# Substitutions in a minibinder against a bacterial DUF2249 domain-containing protein

The starting design is a 69-residue helical minibinder that rests its first, third and fourth helices against a bacterial DUF2249 domain-containing protein.

Target sequence: MIQTNAIKVIDGRGLEPPEPFMLMMEALNGSCPGEATLLLLLREPFPLYHALDAGGFAYQTRHAADGTVEILGWRSPE

Starting design: SEKDLAQLLIYKLYAAMSPKERREASRENPVIGEIFKLWTKAQTAEGEEFKRIEAELVRLVRILKRQLQ

Folding the sequences together gives this model.
């Protein structure tokens, strides 16, 4: 579990592709170890997962009760 | 994986250009135009549709890499 007091939130649930992808990558590329970015969407962003893997980022996806898909991303320790 | 690297490459290509530059590049190189079109579509695609688009993107990236050599 990463430290939650350093979480940046991006609400992508009104944005058209590729804006949520671009914002998530920009935030993660600018982040320090121990910082996390939370992206909110209405669908799982399968292309983004590939880019996160290639870029050295870890992520966890959760489906909230209201239908929001929450993607928490951070720099992979490896 | 080639799929992972393709997505990262497309992101970097897209991010390196302004909207005007992307329109120009797409007009001058139809491979770039198709990559951006399909990449945008893939971001809300699921299941078989996503898998089909993903495979096409990998193929188009291979073509683009050959053009740049």

Binder Tyr11, Tyr14, Trp39, Thr40 and Gln43 cover a nonpolar target patch formed by Pro17, Pro18, Phe21, Met22 and Met25. Binder Lys3, Asp4, Gln7, Leu8, Phe50 and Glu54 meet the target helix bearing Phe46, Pro47, His50, Ala51 and Ala54. Every structure and outcome here is computed, and no binding has been measured.

1. Does W39H hurt binding? Yes, predicted binding suffers badly. Binder Trp39, on helix 3, lies against target Pro18, Phe21 and Met22, whereas the histidine variant cannot be placed reliably on the target. A smaller, more polar ring probably covers this greasy surface poorly.

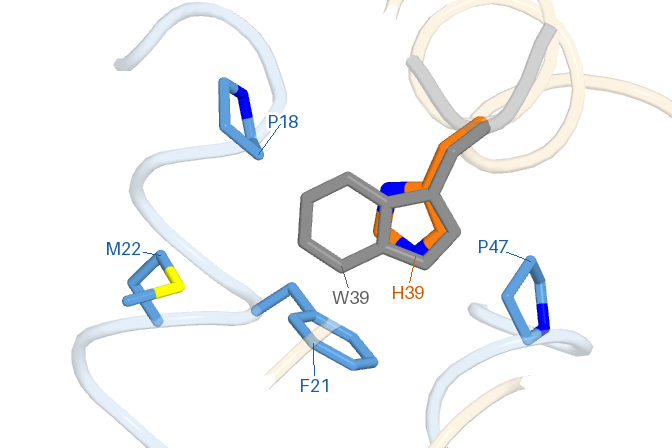
W39H is shown with the old side chain in gray, the new one in orange, and target Pro18, Phe21, Met22 and Pro47 in blue. Here and below, any dashes link polar atoms that lie close in one sampled model; the text counts only contacts that most of the models share.

2. How does Q7M compare with the running best? Its predicted affinity falls short. Binder Gln7, on helix 1, touches target Pro47, His50 and Ala51, and methionine keeps only the first two. The site may prefer a polar side chain, though the contacts do not establish this.

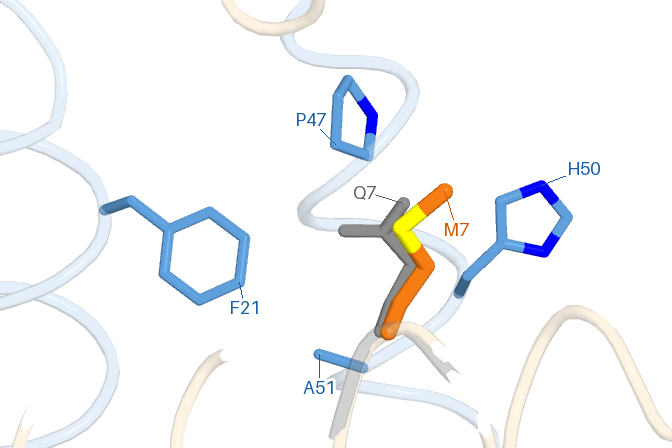
Q7M is shown beside target Phe21, Pro47, His50 and Ala51.

3. Might the A42W variant bind more poorly? Yes, far poorer binding is expected. Binder Ala42, on helix 3, only grazes target Pro47. Tryptophan presses against target Pro47 and His50, while binder Gln43 loses contact with that proline. The large ring plausibly crowds an already occupied part of the interface.

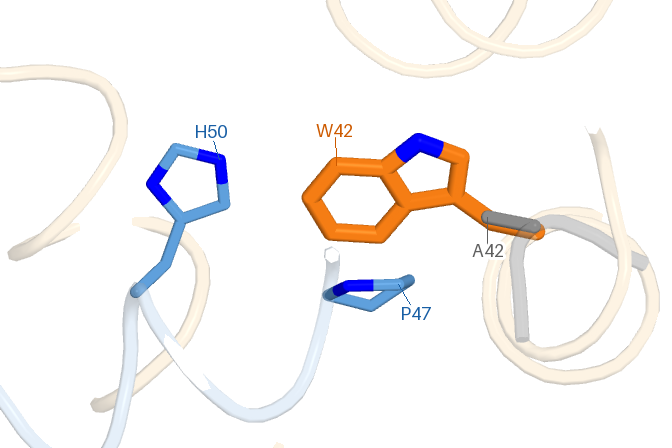
A42W is shown with target Pro47 and His50.

4. Does the W39F variant retain less affinity than the running best? Yes, it is predicted to retain less. Phenylalanine meets target Pro18, Phe21 and Met22 just as tryptophan does. It supplies a nonpolar aromatic face, but its single ring presumably buries less of the patch.

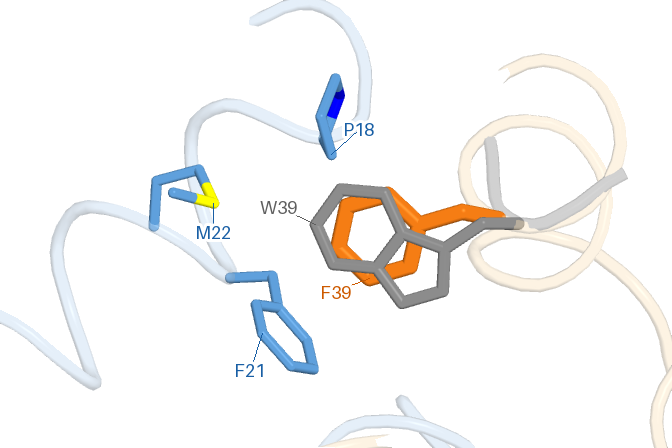
W39F is shown against target Pro18, Phe21 and Met22.

5. What consequence does E46R have for binding? Modelled binding becomes weaker. Binder Glu46, in a loop, brushes target Arg43 and Phe46. Arginine reverses the charge and puts a positive group near target Arg43, so repulsion is a likely cause.

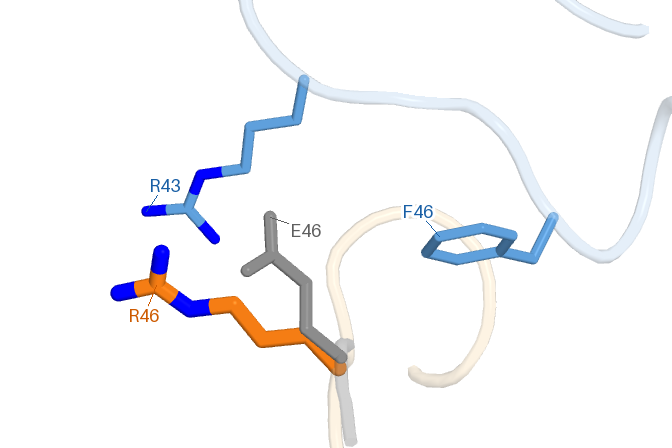
E46R is shown near target Arg43 and Phe46.

6. Would Q43F be a step backward? Yes, predicted binding worsens sharply. Binder Gln43, on helix 3, sits among target Pro17, Pro18, Phe21 and Pro47. Phenylalanine reaches the same residues, but binder Thr40 comes away from target Pro17. The rigid ring may fit this space less well than flexible glutamine.

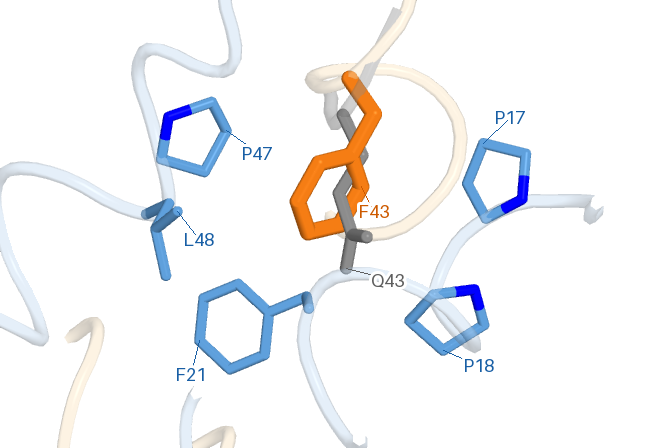
Q43F is shown among target Pro17, Pro18, Phe21, Pro47 and Leu48.

7. Does Y11L hurt binding? Yes, the computed loss is large. Binder Tyr11, on helix 1, rests on target Phe21, Met22 and Met25 and hydrogen-bonds to target Asn29. With leucine, no trustworthy bound arrangement emerges. Ring and hydroxyl disappear together, so either or both could matter.

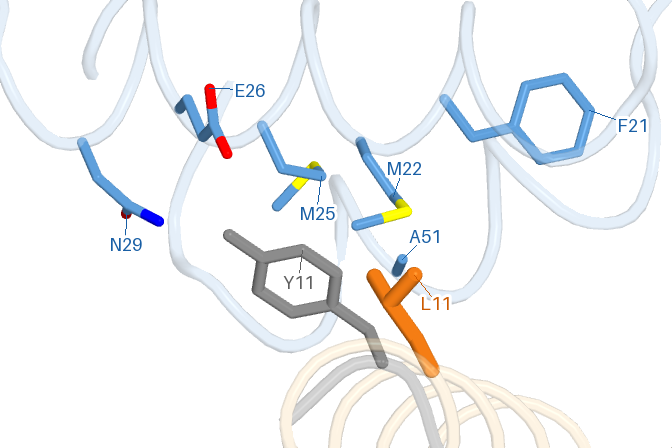
Y11L is shown with target Phe21, Met22, Met25, Glu26, Asn29 and Ala51.

8. How does W39M measure up to the running best? It falls far short in predicted affinity. Tryptophan's packing against target Pro18, Phe21 and Met22 gives way to an uncertain complex. Taken with the histidine and phenylalanine results, this suggests that binder position 39 needs a broad, flat surface as well as nonpolar character.

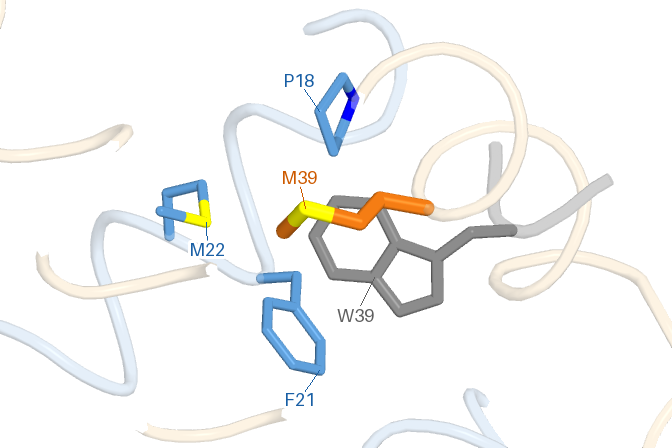
W39M is shown beside target Pro18, Phe21 and Met22.

9. Might the L8T variant bind more poorly? Yes, poorer binding is expected. Binder Leu8, on helix 1, leans on target Ala54, while the shorter threonine only skims target Ala51 and Ala54. Contact with target Ala51 passes from binder Gln7 to binder Tyr11, which loses its hydrogen bond to target Asn29. The helix may be settling less favorably.

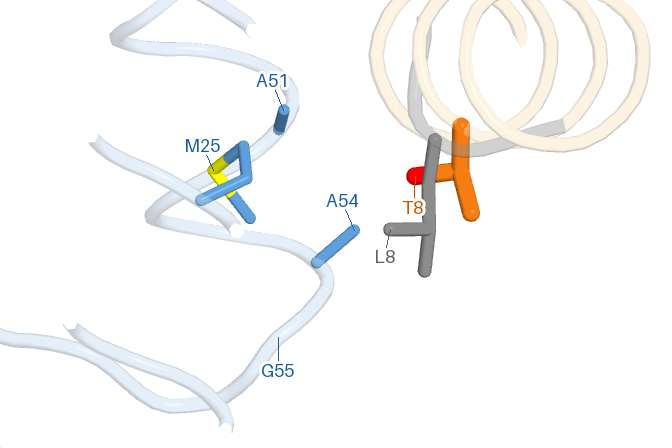
L8T is shown with target Met25, Ala51, Ala54 and Gly55.

10. Does the L8E variant retain less affinity than the running best? Yes, it is predicted to retain much less. Glutamate still touches target Ala54, although binder Gln7 parts from target Ala51. The likely cost is stripping water from a charged group beside a nonpolar surface.

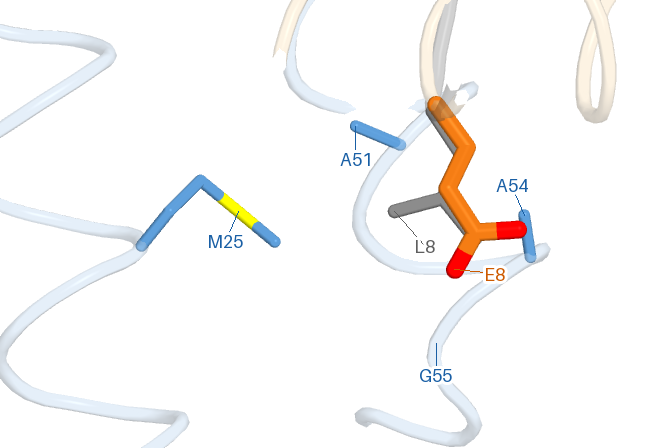
L8E is shown near target Met25, Ala51, Ala54 and Gly55.

11. What does T40I do to binding? Predicted binding becomes stronger. Binder Thr40, on helix 3, touches target Pro17, and isoleucine extends that contact to target Pro18. Exchanging a hydroxyl for more hydrocarbon seems to suit these proline rings. T40I is carried forward into the running best.

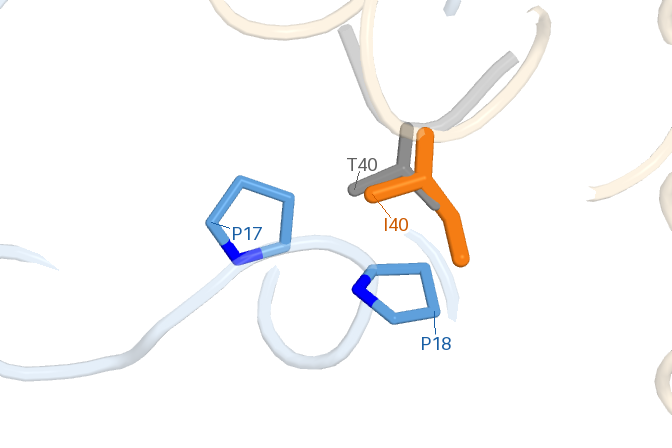
T40I is shown beside target Pro17 and Pro18.

12. Would Q43A be a step backward? Yes, modelled binding worsens greatly. Of binder Gln43's contacts with target Pro17, Pro18, Phe21 and Pro47, alanine keeps only the first. It probably leaves a gap, and since phenylalanine also fares badly, the site appears sensitive to size and shape.

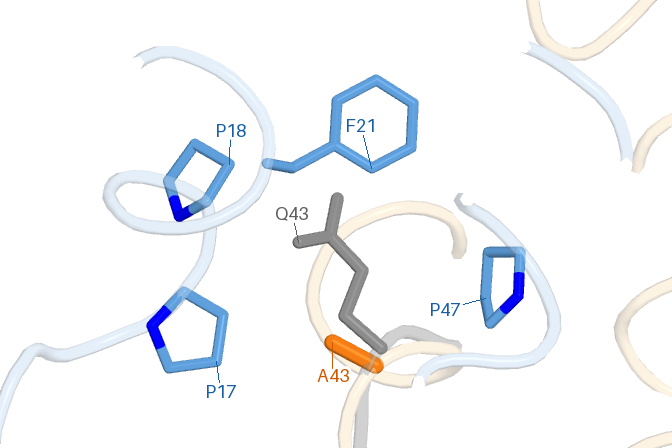
Q43A is shown with target Pro17, Pro18, Phe21 and Pro47.

13. Does L8W hurt binding? No, predicted binding is essentially unchanged. Tryptophan keeps leucine's contact with target Ala54 and also reaches target Met25 and Gly55. There seems to be room for it, but the wider coverage brings no clear gain, and binder Leu8 stays.

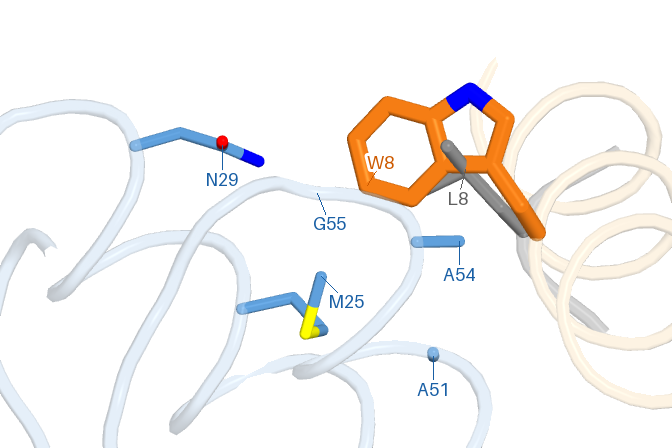
L8W is shown among target Met25, Asn29, Ala51, Ala54 and Gly55.

14. How does E54D compare with the running best? It comes out ahead in predicted affinity. Either acid at this helix 4 position hydrogen-bonds to target His50. With aspartate, binder Glu46 settles onto target Phe46, while binder Gln43 leaves target Pro47. The shorter side chain may hold the bond with less freedom to lose, or let the neighboring loop sit closer. E54D joins T40I in the running best.

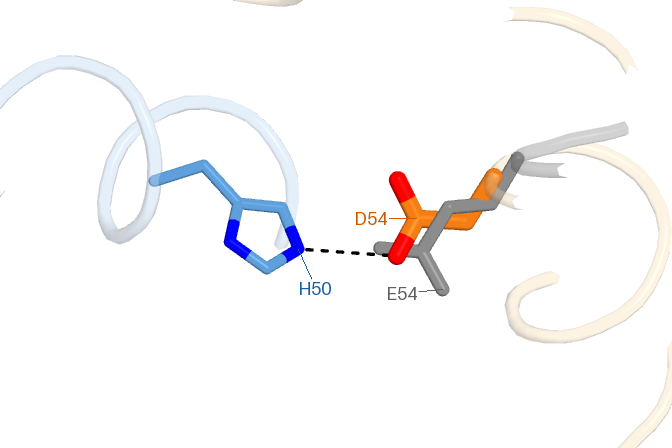
E54D is shown with target His50.

15. Might the E46D variant bind more poorly? No, similar binding is expected. Glutamate and aspartate in this binder loop both rest against target Phe46. Both also carry a negative charge, so the earlier arginine result suggests that charge matters more here than a small change in length. Binder Glu46 stays.

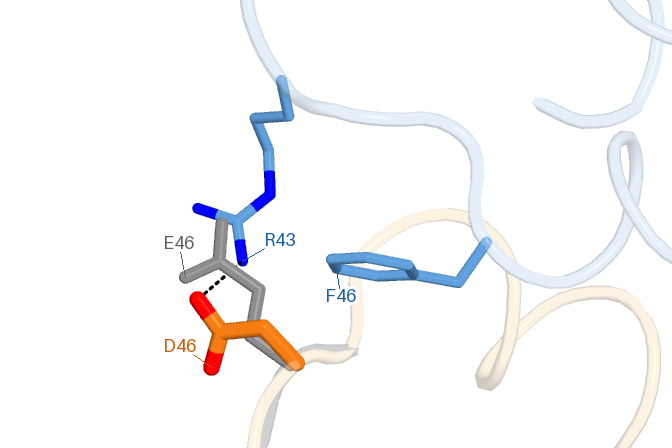
E46D is shown beside target Arg43 and Phe46.

16. Does the F50L variant retain less affinity than the running best? No, its computed affinity is about the same. Binder Phe50, on helix 4, covers target Phe46 and Pro47, while leucine reaches only Phe46. Binder Gln43 regains target Pro47, but binder Glu46 leaves target Phe46 and binder Asp54 loses its hydrogen bond to target His50. The contacts do not explain why these losses cost so little. The substitution is not kept.

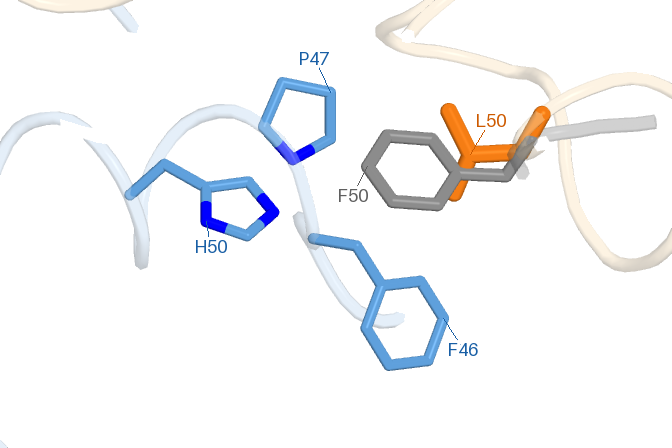
F50L is shown with target Phe46, Pro47 and His50.

17. What consequence does Q7H have for binding? Essentially none is predicted. Histidine keeps target Pro47 and His50 but gives up Ala51, and binder Gln43 regains target Pro47. Methionine makes the same direct contacts and fares worse, so polarity may count for more than touching target Ala51, although the running best differs between those trials. Binder Gln7 stays.

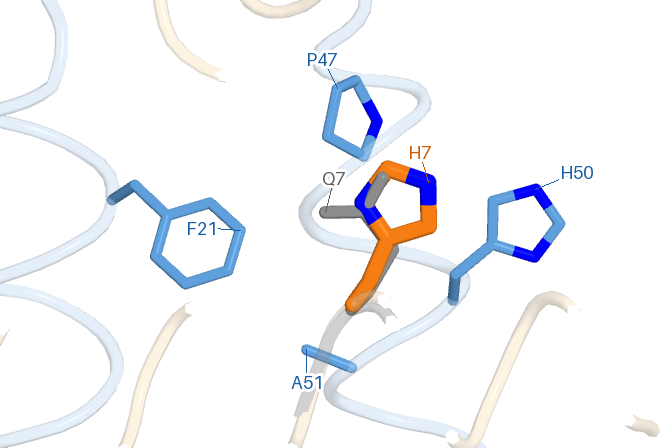
Q7H is shown near target Phe21, Pro47, His50 and Ala51.

18. Would L8F be a step backward? Yes, predicted binding worsens. Like tryptophan, phenylalanine adds target Met25 and Gly55 to leucine's Ala54 contact, so direct packing does not explain their different outcomes. Binder Gln43 regains target Pro47, but binder Thr44 and Glu46 lose their packing against target Arg43 and Phe46, respectively, which may contribute.

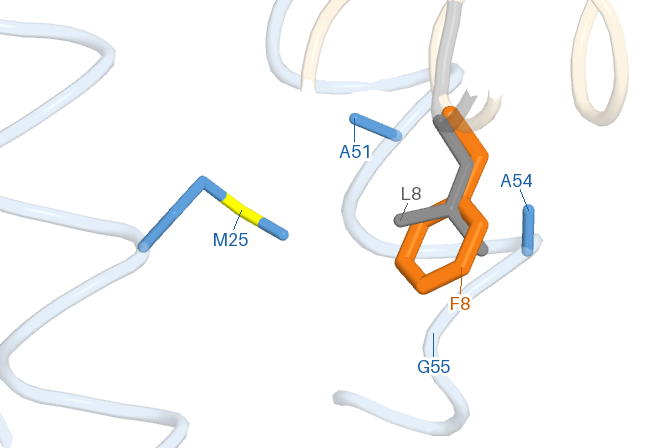
L8F is shown with target Met25, Ala51, Ala54 and Gly55.

19. Does K20G hurt binding? No, modelled binding is about the same. Neither lysine nor glycine at this position on binder helix 2 makes lasting contact with the target, which probably explains the indifference. Binder Lys20 stays.

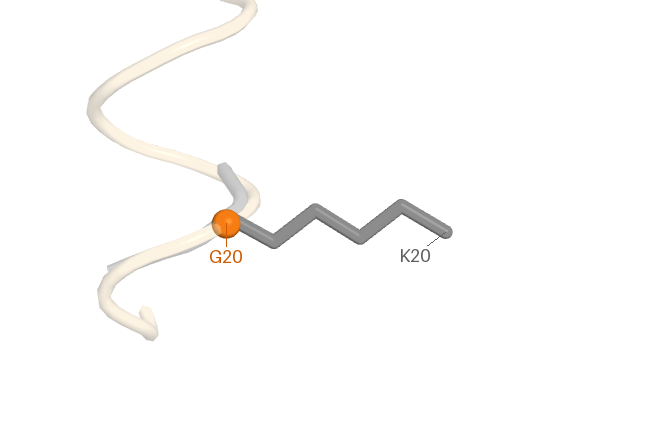
K20G is shown with no target residue close enough to be drawn.

The best design overall is T40I+E54D. It is predicted to bind far better than the starting design, and its interface is modelled with confidence.

Final design: SEKDLAQLLIYKLYAAMSPKERREASRENPVIGEIFKLWIKAQTAEGEEFKRIDAELVRLVRILKRQLQ

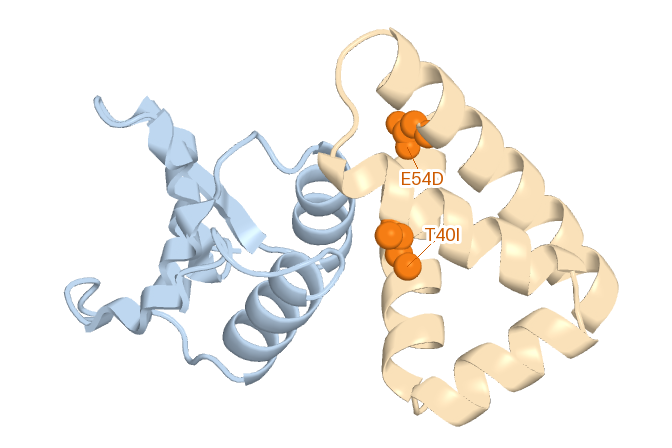
The final complex is shown with the target in pale blue, the binder in pale orange, and the T40I+E54D side chains as orange spheres.

The predictions favor a binder that covers the target's nonpolar patch with large aromatic side chains: Trp39 over target Pro18, Phe21 and Met22, and Tyr11 over target Phe21, Met22 and Met25, with a hydrogen bond to Asn29. Beside them, they favor nonpolar isoleucine at binder position 40 and medium-sized, flexible glutamine at 43, both against target Pro17 and Pro18.

Along the target helix bearing His50, they favor the short acid aspartate at binder position 54, glutamine or histidine at 7, leucine or tryptophan at 8, phenylalanine or leucine at 50, and an acid at 46. They argue against shrinking binder Trp39 or Tyr11, putting a bulky ring at 42 or 43, or trimming 43 to alanine. Also disfavored are methionine at binder position 7, threonine, glutamate or phenylalanine at 8, and a positive charge near target Arg43.